The target was a sporulation protein from Clostridia: MSVSERFMTAMELPGDLSCKAPIITITGPSQVQIENYKSILSYTSEKLIVVTCQGRVILQGKNLEIFHYTTWEMEIKGQILSVMLERV

The starting antibody Fv, with its heavy chain (HC) and light chain (LC) each numbered sequentially, was: VH: QVQLVQSGAEVKKPGSSVKVSCKASGGTFIITSDSWVRQAPGQGLEYLGEVFDLSGYANYNKKFKGRVTITADKSTSTAYMELSSLRSEDTAVYYCARNELRYNEPASPMEYWGQGTMVTVSS VL: DVVMTQSPLSLPVTLGQPASISCRSSQSLLHDDDDILLNWFQQRPGQSPRRLIYKASNRSSGVPDRFSGSGSGTDFTLKISRVEAEDVGVYYCMQDLHRPITFGQGTKLEIK

Computed backbone of the complex, before any changes:
């Protein structure tokens, strides 16, 4: 599979009125809440990649743990070093 | 395939407590939550609460606040529900139901169910 | 708490005919424009519940395509296009947008 096909397959394309933007709340250095997530691509104690309809949210840190989640929101705890919004 | 196996039926006196276990096997997942739901004879389904198996965070139906405790033991893949100060109206089948969060899939509730545990409260 | 009201409570159906079960919620289950957090469960006699539908219209793995869900906001429908003998049981709607999670009172489907 070519790099371009893999990239196109993994891209999160923005929607219309049905696409809710993620809401990211960072509370101090230890807690992140993400609302309106779709799924998870990667989860380790150092890195969490969350898929949203507008792109990816990439958390980097130490001892990252998804503390709880529902169908539409999740709360992450740990030492949060960075939160990056990767748009497509 | 995920299988949830619950502990056996129990007969209890009013005022006592019961602790029901739910052991999971199989499946491929990132994290899980286990919910507890009960069904009185001939009646519908009622949610008690849930636990997130790795973090230990629990969320309860306020109707049972103070009487229900839901826990998980990640080393044995077992969730527990304890109901205290039992009354006759607590007679029901108690079910565990599991949600698994997997890569590239949306979360959704109560995908897998245990066989149920009958708890009878009588004097 | 969100009240889930089902109708009918008892549903006799002839084999091979369609069946339709309604569920109404006391609050909207629309989280955003597309996510409707309404689920359907089937409980066959003597068995544990089994999830049929999640997010109003998505079939769970292994659920036959004769089952379909639809609805909006507060009004939802589970349809069975051709009832089979194995479909006998009680059907519950359930919402998971608001805590506590709440179920409808159930609809008993019987073959007449």
């Amino acid at each position: 599979m070519s790099v371009s096909e893999r990239f196109m397959t993994a891209m999160e394309l923005p929607g219309d009125l049905s696409c809710k933007a993620p809401i990211i709340t960072i509370t101090g250095p230890s807690q992140v809440q993400i609302e309106n997530y779709k799924s998870i691509l990667s989860y380790t104690s150092e890195k969490l990649i969350v898929v949203t309809c507008q792109g990816r949210v990439i958390l980097q840190g130490k001892n990252l743990e998804i503390f709880h989640y529902t169908t539409w929101e999740m709360e992450i705890k740990g030492q949060i070093l960075s939160v990056m919004l990767e748009r497509v | 395939q995920v299988q949830l196996v619950q502990s056996g039926a129990e007969v209890k006196k009013p005022g006592s407590s019961v602790k029901v276990s739910c052991k999971a096997s199989g499946g491929t997942f990132i994290i899980t939550s286990d919910s507890w739901v009960r069904q009185a004879p001939g009646q519908g389904l009622e949610y008690l609460g849930e636990v997130f198996d790795l973090s230990g965070y629990a969320n309860y139906n306020k109707k049972f606040k103070g009487r229900v405790t839901i826990t998980a033991d990640k080393s044995t893949s077992t969730a527990y529900m304890e109901l205290s100060s039992l009354r006759s109206e607590d007679t029901a089948v108690y079910y565990c139901a599991r949600n698994e969060l997997r890569y590239n899939e949306p979360a959704s509730p109560m995908e897998y169910w245990g066989q149920g545990t009958m708890v009878t409260v009588s004097s | 708490d969100v009240v889930m009201t089902q109708s009918p409570l008892s549903l006799p159906v002839t084999l091979g005919q369609p069946a339709s079960i309604s569920c109404r919620s006391s609050q909207s289950l629309l989280h955003d424009d597309d996510d409707i957090l309404l689920n359907w469960f089937q409980q066959r006699p003597g068995q544990s519940p089994r999830r049929l539908i999640y997010k109003a219209s998505n079939r769970s793995s292994g659920v036959p395509d004769r089952f379909s869900g639809s609805g909006s906001g507060t009004d939802f429908t589970l349809k069975i296009s051709r009832v089979e003998a194995e479909d006998v049981g009680v059907y519950y709607c359930m919402q998971d947008l608001h805590r506590p999670i709440t179920f409808g009172q159930g609809t008993k489907l019987e073959i007449k």

Every structure and binding effect here was predicted by computation, and none was measured.

## Mutant 1: HC S55->Y

In silico, HC S55->Y sharply lowered affinity. This small CDR-H2 serine had rested against target F67 and hydrogen-bonded to its backbone. Tyrosine engaged target E65 instead, and HC Y57 lost F67 too. The ring probably could not fit where serine sat, and the starting design remained the incumbent.

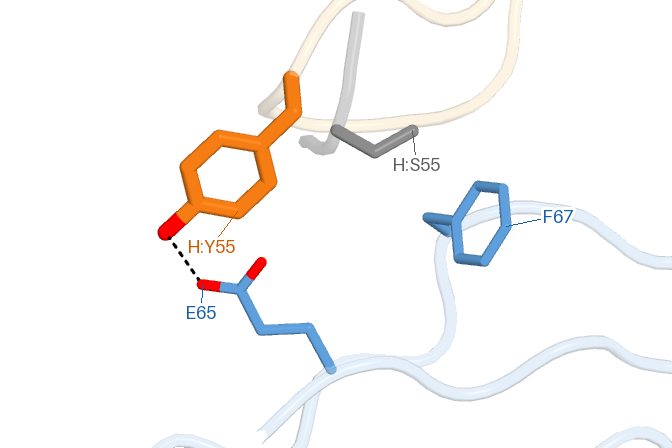
HC S55->Y beside target E65 and F67, with the old side chain gray, the new one orange and target residues blue. Only one of the repeated predictions is pictured each time, with dashes for its possible hydrogen bonds; the text follows the consensus of the predictions, so the two can differ.

## Mutant 2: LC H31->L

The LC H31->L variant was one to drop, with far weaker predicted binding. In CDR-L1, histidine had hydrogen-bonded to target N36 and leaned on W72. Leucine's side chain cannot form that bond, and the antibody adopted a different pose, placing it against target L41 and R56.

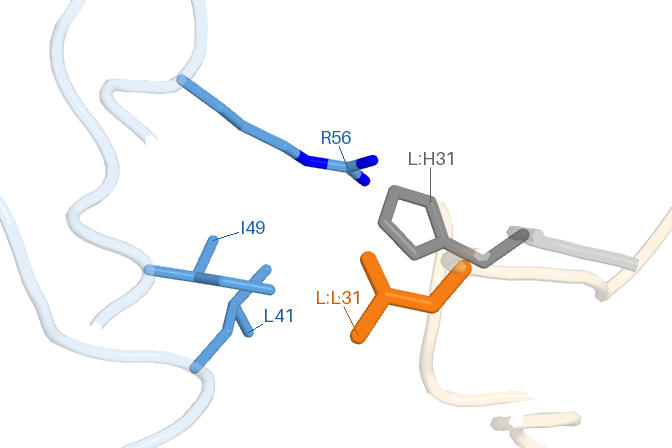
LC H31->L with target L41, I49 and R56, the old binder laid onto the new pose.

## Mutant 3: HC L54->S

HC L54->S was annotated as affinity-enhancing in the prediction, and this mutant became the incumbent. The CDR-H2 leucine had only grazed target E65, whereas serine hydrogen-bonded to it. Meanwhile HC I31 gained target Y43, and HC N99 lost target Y69. A polar residue plausibly suited the neighboring carboxylate better than a greasy one.

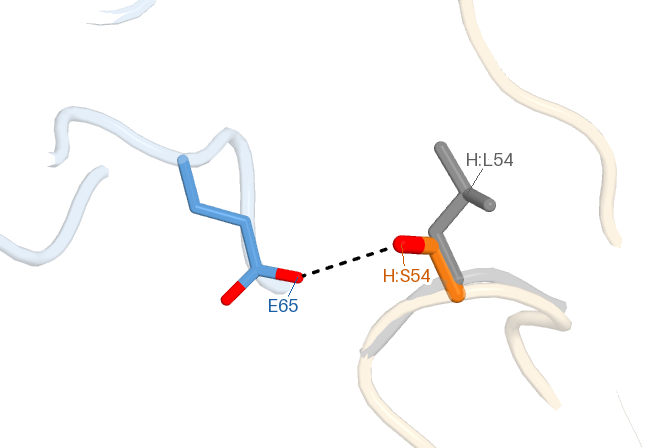
HC L54->S beside target E65.

## Mutant 4: HC I31->V

Against the incumbent, the computed binding outcome for HC I31->V was a wash. Though one carbon smaller, valine kept this CDR-H1 position's contacts with target Y43, I66 and Y69. The extra carbon apparently mattered little, and isoleucine stayed.

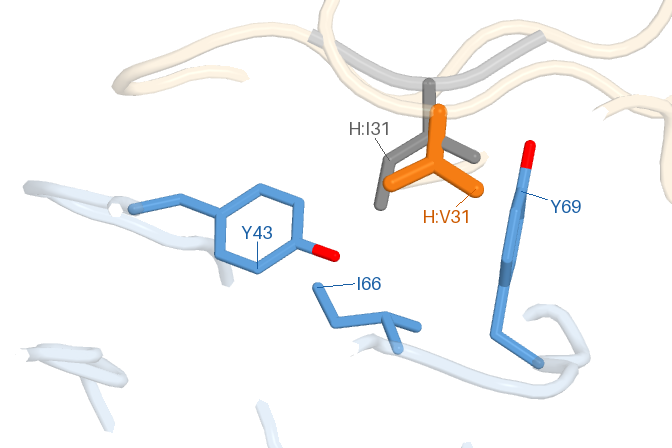
HC I31->V among target Y43, I66 and Y69.

## Mutant 5: HC Y57->T

Next came HC Y57->T, and the predicted call was reduced binding. The CDR-H2 tyrosine had lain against target F67 and H68. Threonine scarcely reached F67, and HC I31 also lost target Y43. The short side chain seemingly could not cover this aromatic patch, so tyrosine stayed.

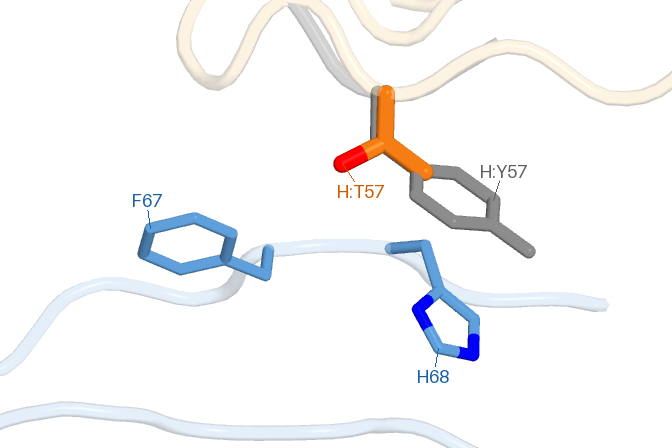
HC Y57->T beside target F67 and H68.

## Mutant 6: LC I101->Y

In silico, LC I101->Y raised affinity, and it was carried forward. The CDR-L3 isoleucine had made no consistent target contact, and tyrosine merely brushed target T70. Elsewhere, LC H31 gained a backbone hydrogen bond with target K20, and LC D32 met target C19. The benefit may have been indirect, through the seating of CDR-L1.

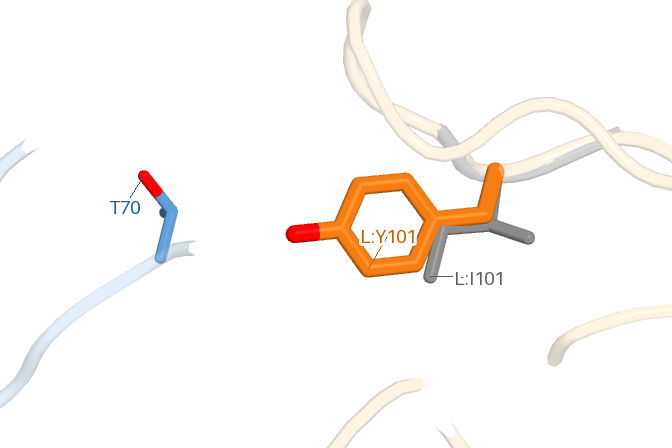
LC I101->Y near target T70.

## Mutant 7: LC D33->L and LC L37->Y

The variant pairing LC D33->L with LC L37->Y was dropped, being predicted to bind worse. In CDR-L1, position 33 gave up a hydrogen bond to target S18, while touching both L17 and S18. Tyrosine at 37 kept target T71 and added W72, and HC A107 also reached T71. More contact did not help, and this pair alone could not show which edit was costly.

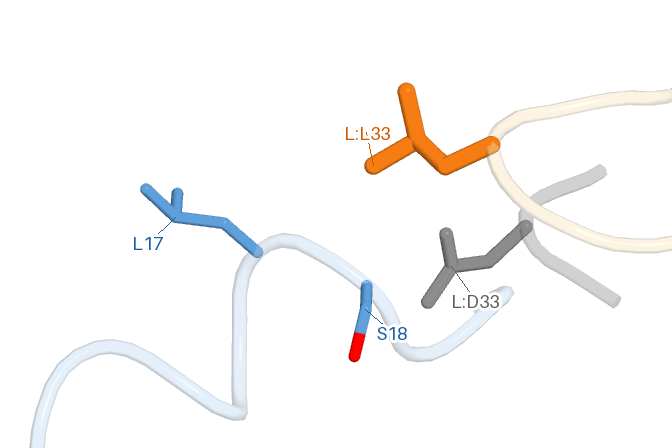
LC D33->L with target L17 and S18, the old binder laid onto the new pose.

## Mutant 8: HC E105->N

The computed annotation for HC E105->N was affinity-reducing, so glutamate stayed. Both CDR-H3 residues only skimmed target K38 and S39, with asparagine also brushing P14. New contacts formed elsewhere, but LC H31 lost its backbone bond with target K20, and LC D32 lost target C19 and a salt bridge to K38. Negative charge near that lysine may have been useful.

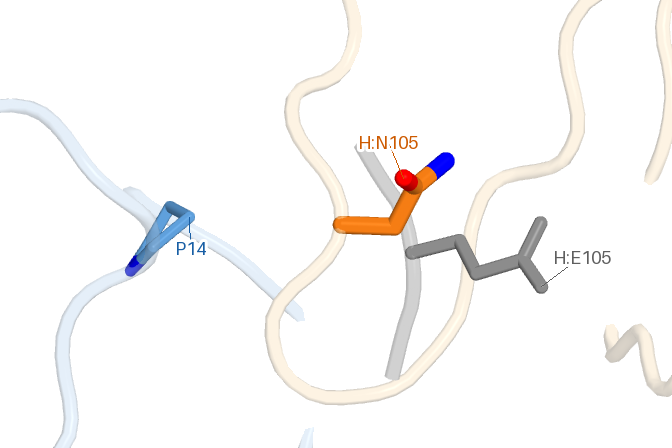
HC E105->N near target P14.

## Mutant 9: LC L37->F

Relative to the incumbent, the modelled binding outcome for LC L37->F was a loss. Like tyrosine earlier, phenylalanine added target W72 to leucine's contact with T71. This time LC D96 also lost its hydrogen bond to target T71. Both results suggested that a ring was too bulky here, and leucine stayed.

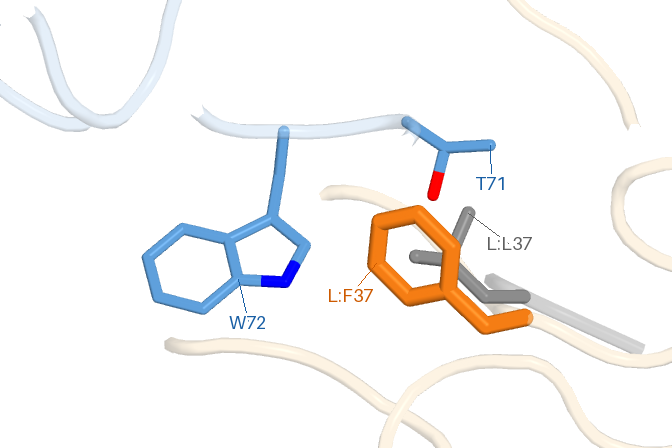
LC L37->F beside target T71 and W72.

## Mutant 10: HC L101->W

For HC L101->W, the predicted call was greatly reduced binding. The CDR-H3 leucine had touched target I40 and Y69. Tryptophan kept Y69 and hydrogen-bonded to target Y37 but lost I40, while HC A107 shifted from target Y69 to T71. The large indole probably disturbed the loop's fit and was not kept.

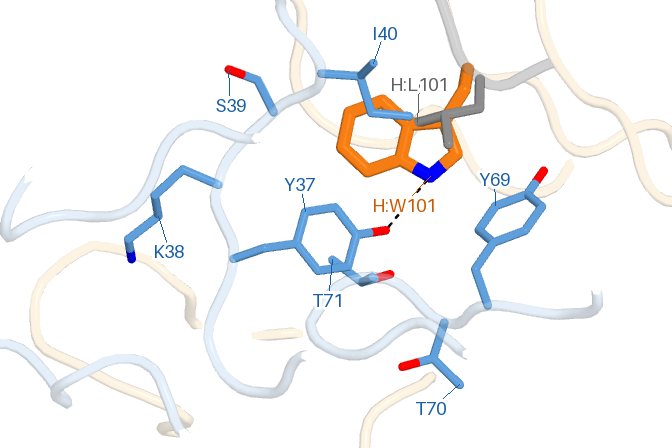
HC L101->W amid target Y37, I40, Y69, T71 and their neighbors.

## Mutant 11: HC L101->W and LC H31->Q

In silico, HC L101->W with LC H31->Q lowered affinity steeply, leaving the incumbent in place. Glutamine preserved histidine's contacts with target K20, N36 and W72. Tryptophan now retained target I40 and Y69 and added Y37 and T70. Yet HC A107 again left target Y69, and LC L37 and D96 both lost target T71. Given its result alone, tryptophan was the likelier cause.

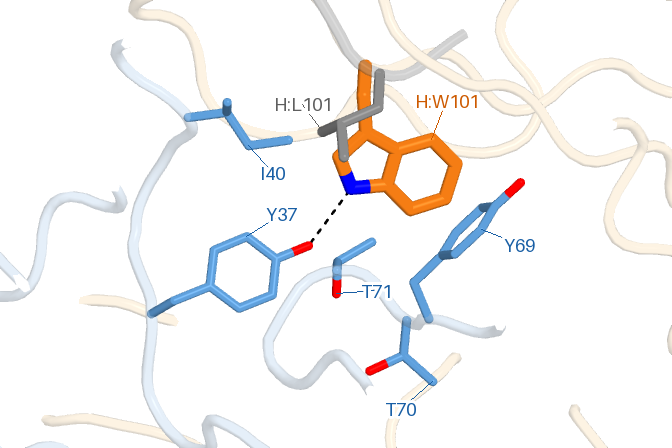
HC L101->W with target Y37, I40, Y69, T70 and T71.

## Mutant 12: HC I31->N and HC E100->V

The variant combining HC I31->N and HC E100->V was a keeper, predicted to bind better, and became the incumbent. Position 31 traded hydrophobic contact with target Y43 and I66 for a hydrogen bond to the I66 backbone, and added a backbone bond with Y69. At 100, in CDR-H3, valine grazed target Y69 as glutamate had, while HC L101 lost target I40. The new bonds offered a plausible explanation, but neither edit was tested alone.

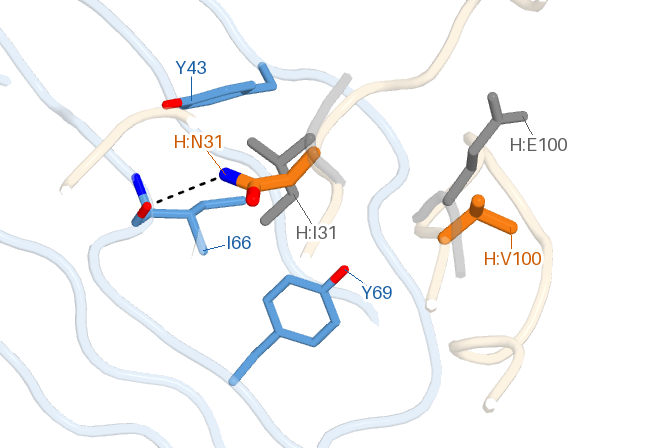
HC I31->N and HC E100->V with target Y43, I66 and Y69.

## Mutant 13: HC S54->R

HC S54->R was annotated as affinity-neutral in the prediction, and serine stayed. Arginine lost the hydrogen bond to target E65 and only lightly touched Y43 and E65. That bond therefore looked dispensable, and the earlier gain here may have come mainly from replacing leucine with something polar.

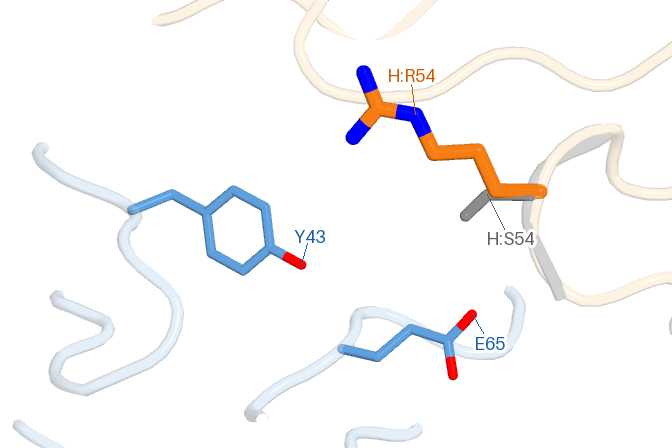
HC S54->R near target Y43 and E65.

## Mutant 14: LC D33->L

Compared with the incumbent, LC D33->L was a draw in computed binding and was not adopted. Aspartate had rested on target C19, and leucine lay against S18 instead. This tolerance pointed to LC L37->Y as the liability in mutant 7, although the background had since changed.

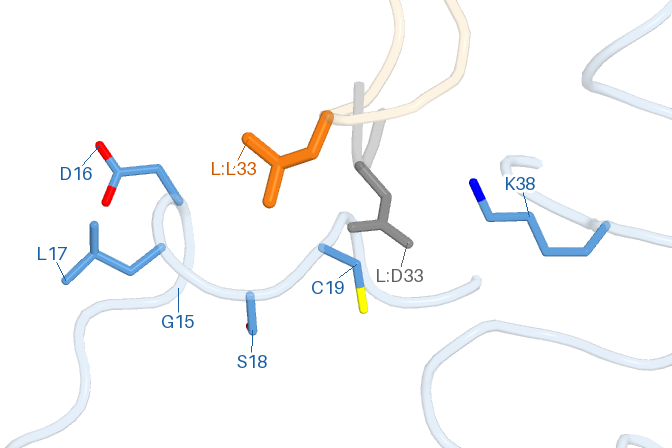
LC D33->L beside target G15 through C19, and K38.

## Mutant 15: LC D33->K and LC L97->W

Then came LC D33->K with LC L97->W, and the predicted call was unchanged binding. Position 33 moved from target C19 to D16, while tryptophan in CDR-L3 sat against target W72 as leucine had. HC L101 regained target I40, and LC H31 added packing against target N36. Both edits seemed tolerated, unless their effects cancelled, and neither was kept.

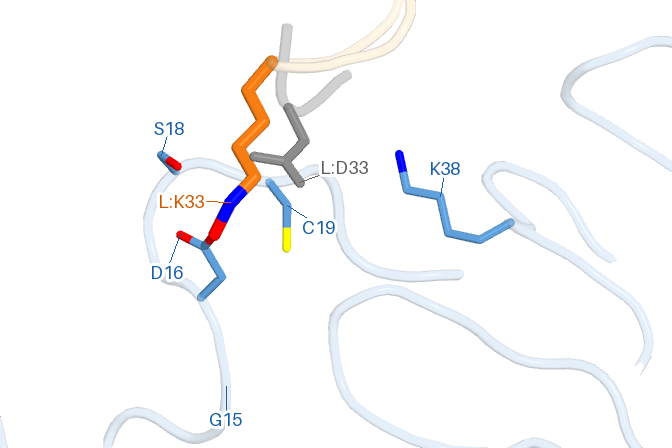
LC D33->K with target G15, D16, S18, C19 and K38.

## Mutant 16: HC V100->S and HC N104->D

In silico, HC V100->S with HC N104->D lowered affinity, and the incumbent stood. In CDR-H3, position 100 still grazed target Y69, and 104 kept its backbone-to-backbone hydrogen bond with target I40. HC L101 even regained I40. The contacts did not explain the loss, and the two edits could not be separated.

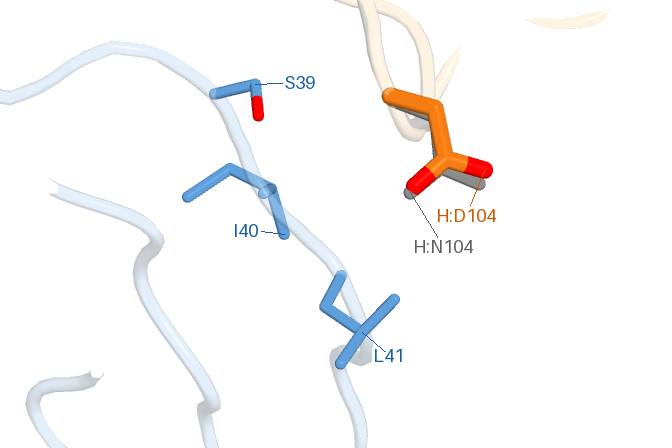
HC N104->D beside target S39, I40 and L41.

## The overall best

Mutant 12 ranked best, with far better predicted binding than the start. It carried HC I31->N, HC L54->S, HC E100->V and LC I101->Y.

Its sequence was: VH: QVQLVQSGAEVKKPGSSVKVSCKASGGTFINTSDSWVRQAPGQGLEYLGEVFDSSGYANYNKKFKGRVTITADKSTSTAYMELSSLRSEDTAVYYCARNVLRYNEPASPMEYWGQGTMVTVSS VL: DVVMTQSPLSLPVTLGQPASISCRSSQSLLHDDDDILLNWFQQRPGQSPRRLIYKASNRSSGVPDRFSGSGSGTDFTLKISRVEAEDVGVYYCMQDLHRPYTFGQGTKLEIK

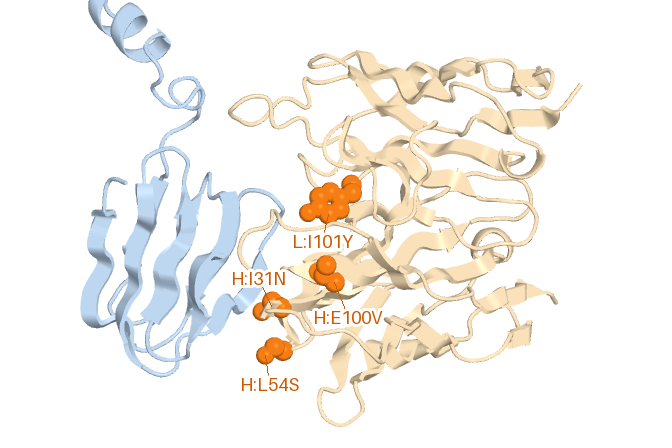
The final complex, with the target pale blue, the binder pale orange and side chains that differ from the start as orange spheres.

## What this target wanted

The predictions favored a binder that combined backbone hydrogen bonds with well-fitted packing. Along target I66 to Y69, that meant a small hydrogen-bonding residue at HC 55 and an aromatic at HC 57, with HC F52 also covering target H68 and Y69. Asparagine at HC 31 was favored together with valine at HC 100, and HC 54 did better polar. Along target I40 to Y43, HC I30 and Y103 supplied packing, and HC Y103 and N104 bonded to the backbone, though none of these was varied alone.

On the light chain, the models favored a hydrogen-bonding residue at LC 31 facing target N36, leucine at LC 37 by target T71, and tyrosine at LC 101. Acidic residues appeared useful around target K38, where LC D32 and D35 formed salt bridges and HC E105 lay nearby. LC 33 seemed permissive.

The predictions argued against aromatic bulk at HC 55, HC 101 and LC 37, leucine at LC 31, and shrinking HC 57. At those first three sites, larger side chains found new contacts, yet predicted binding fell every time.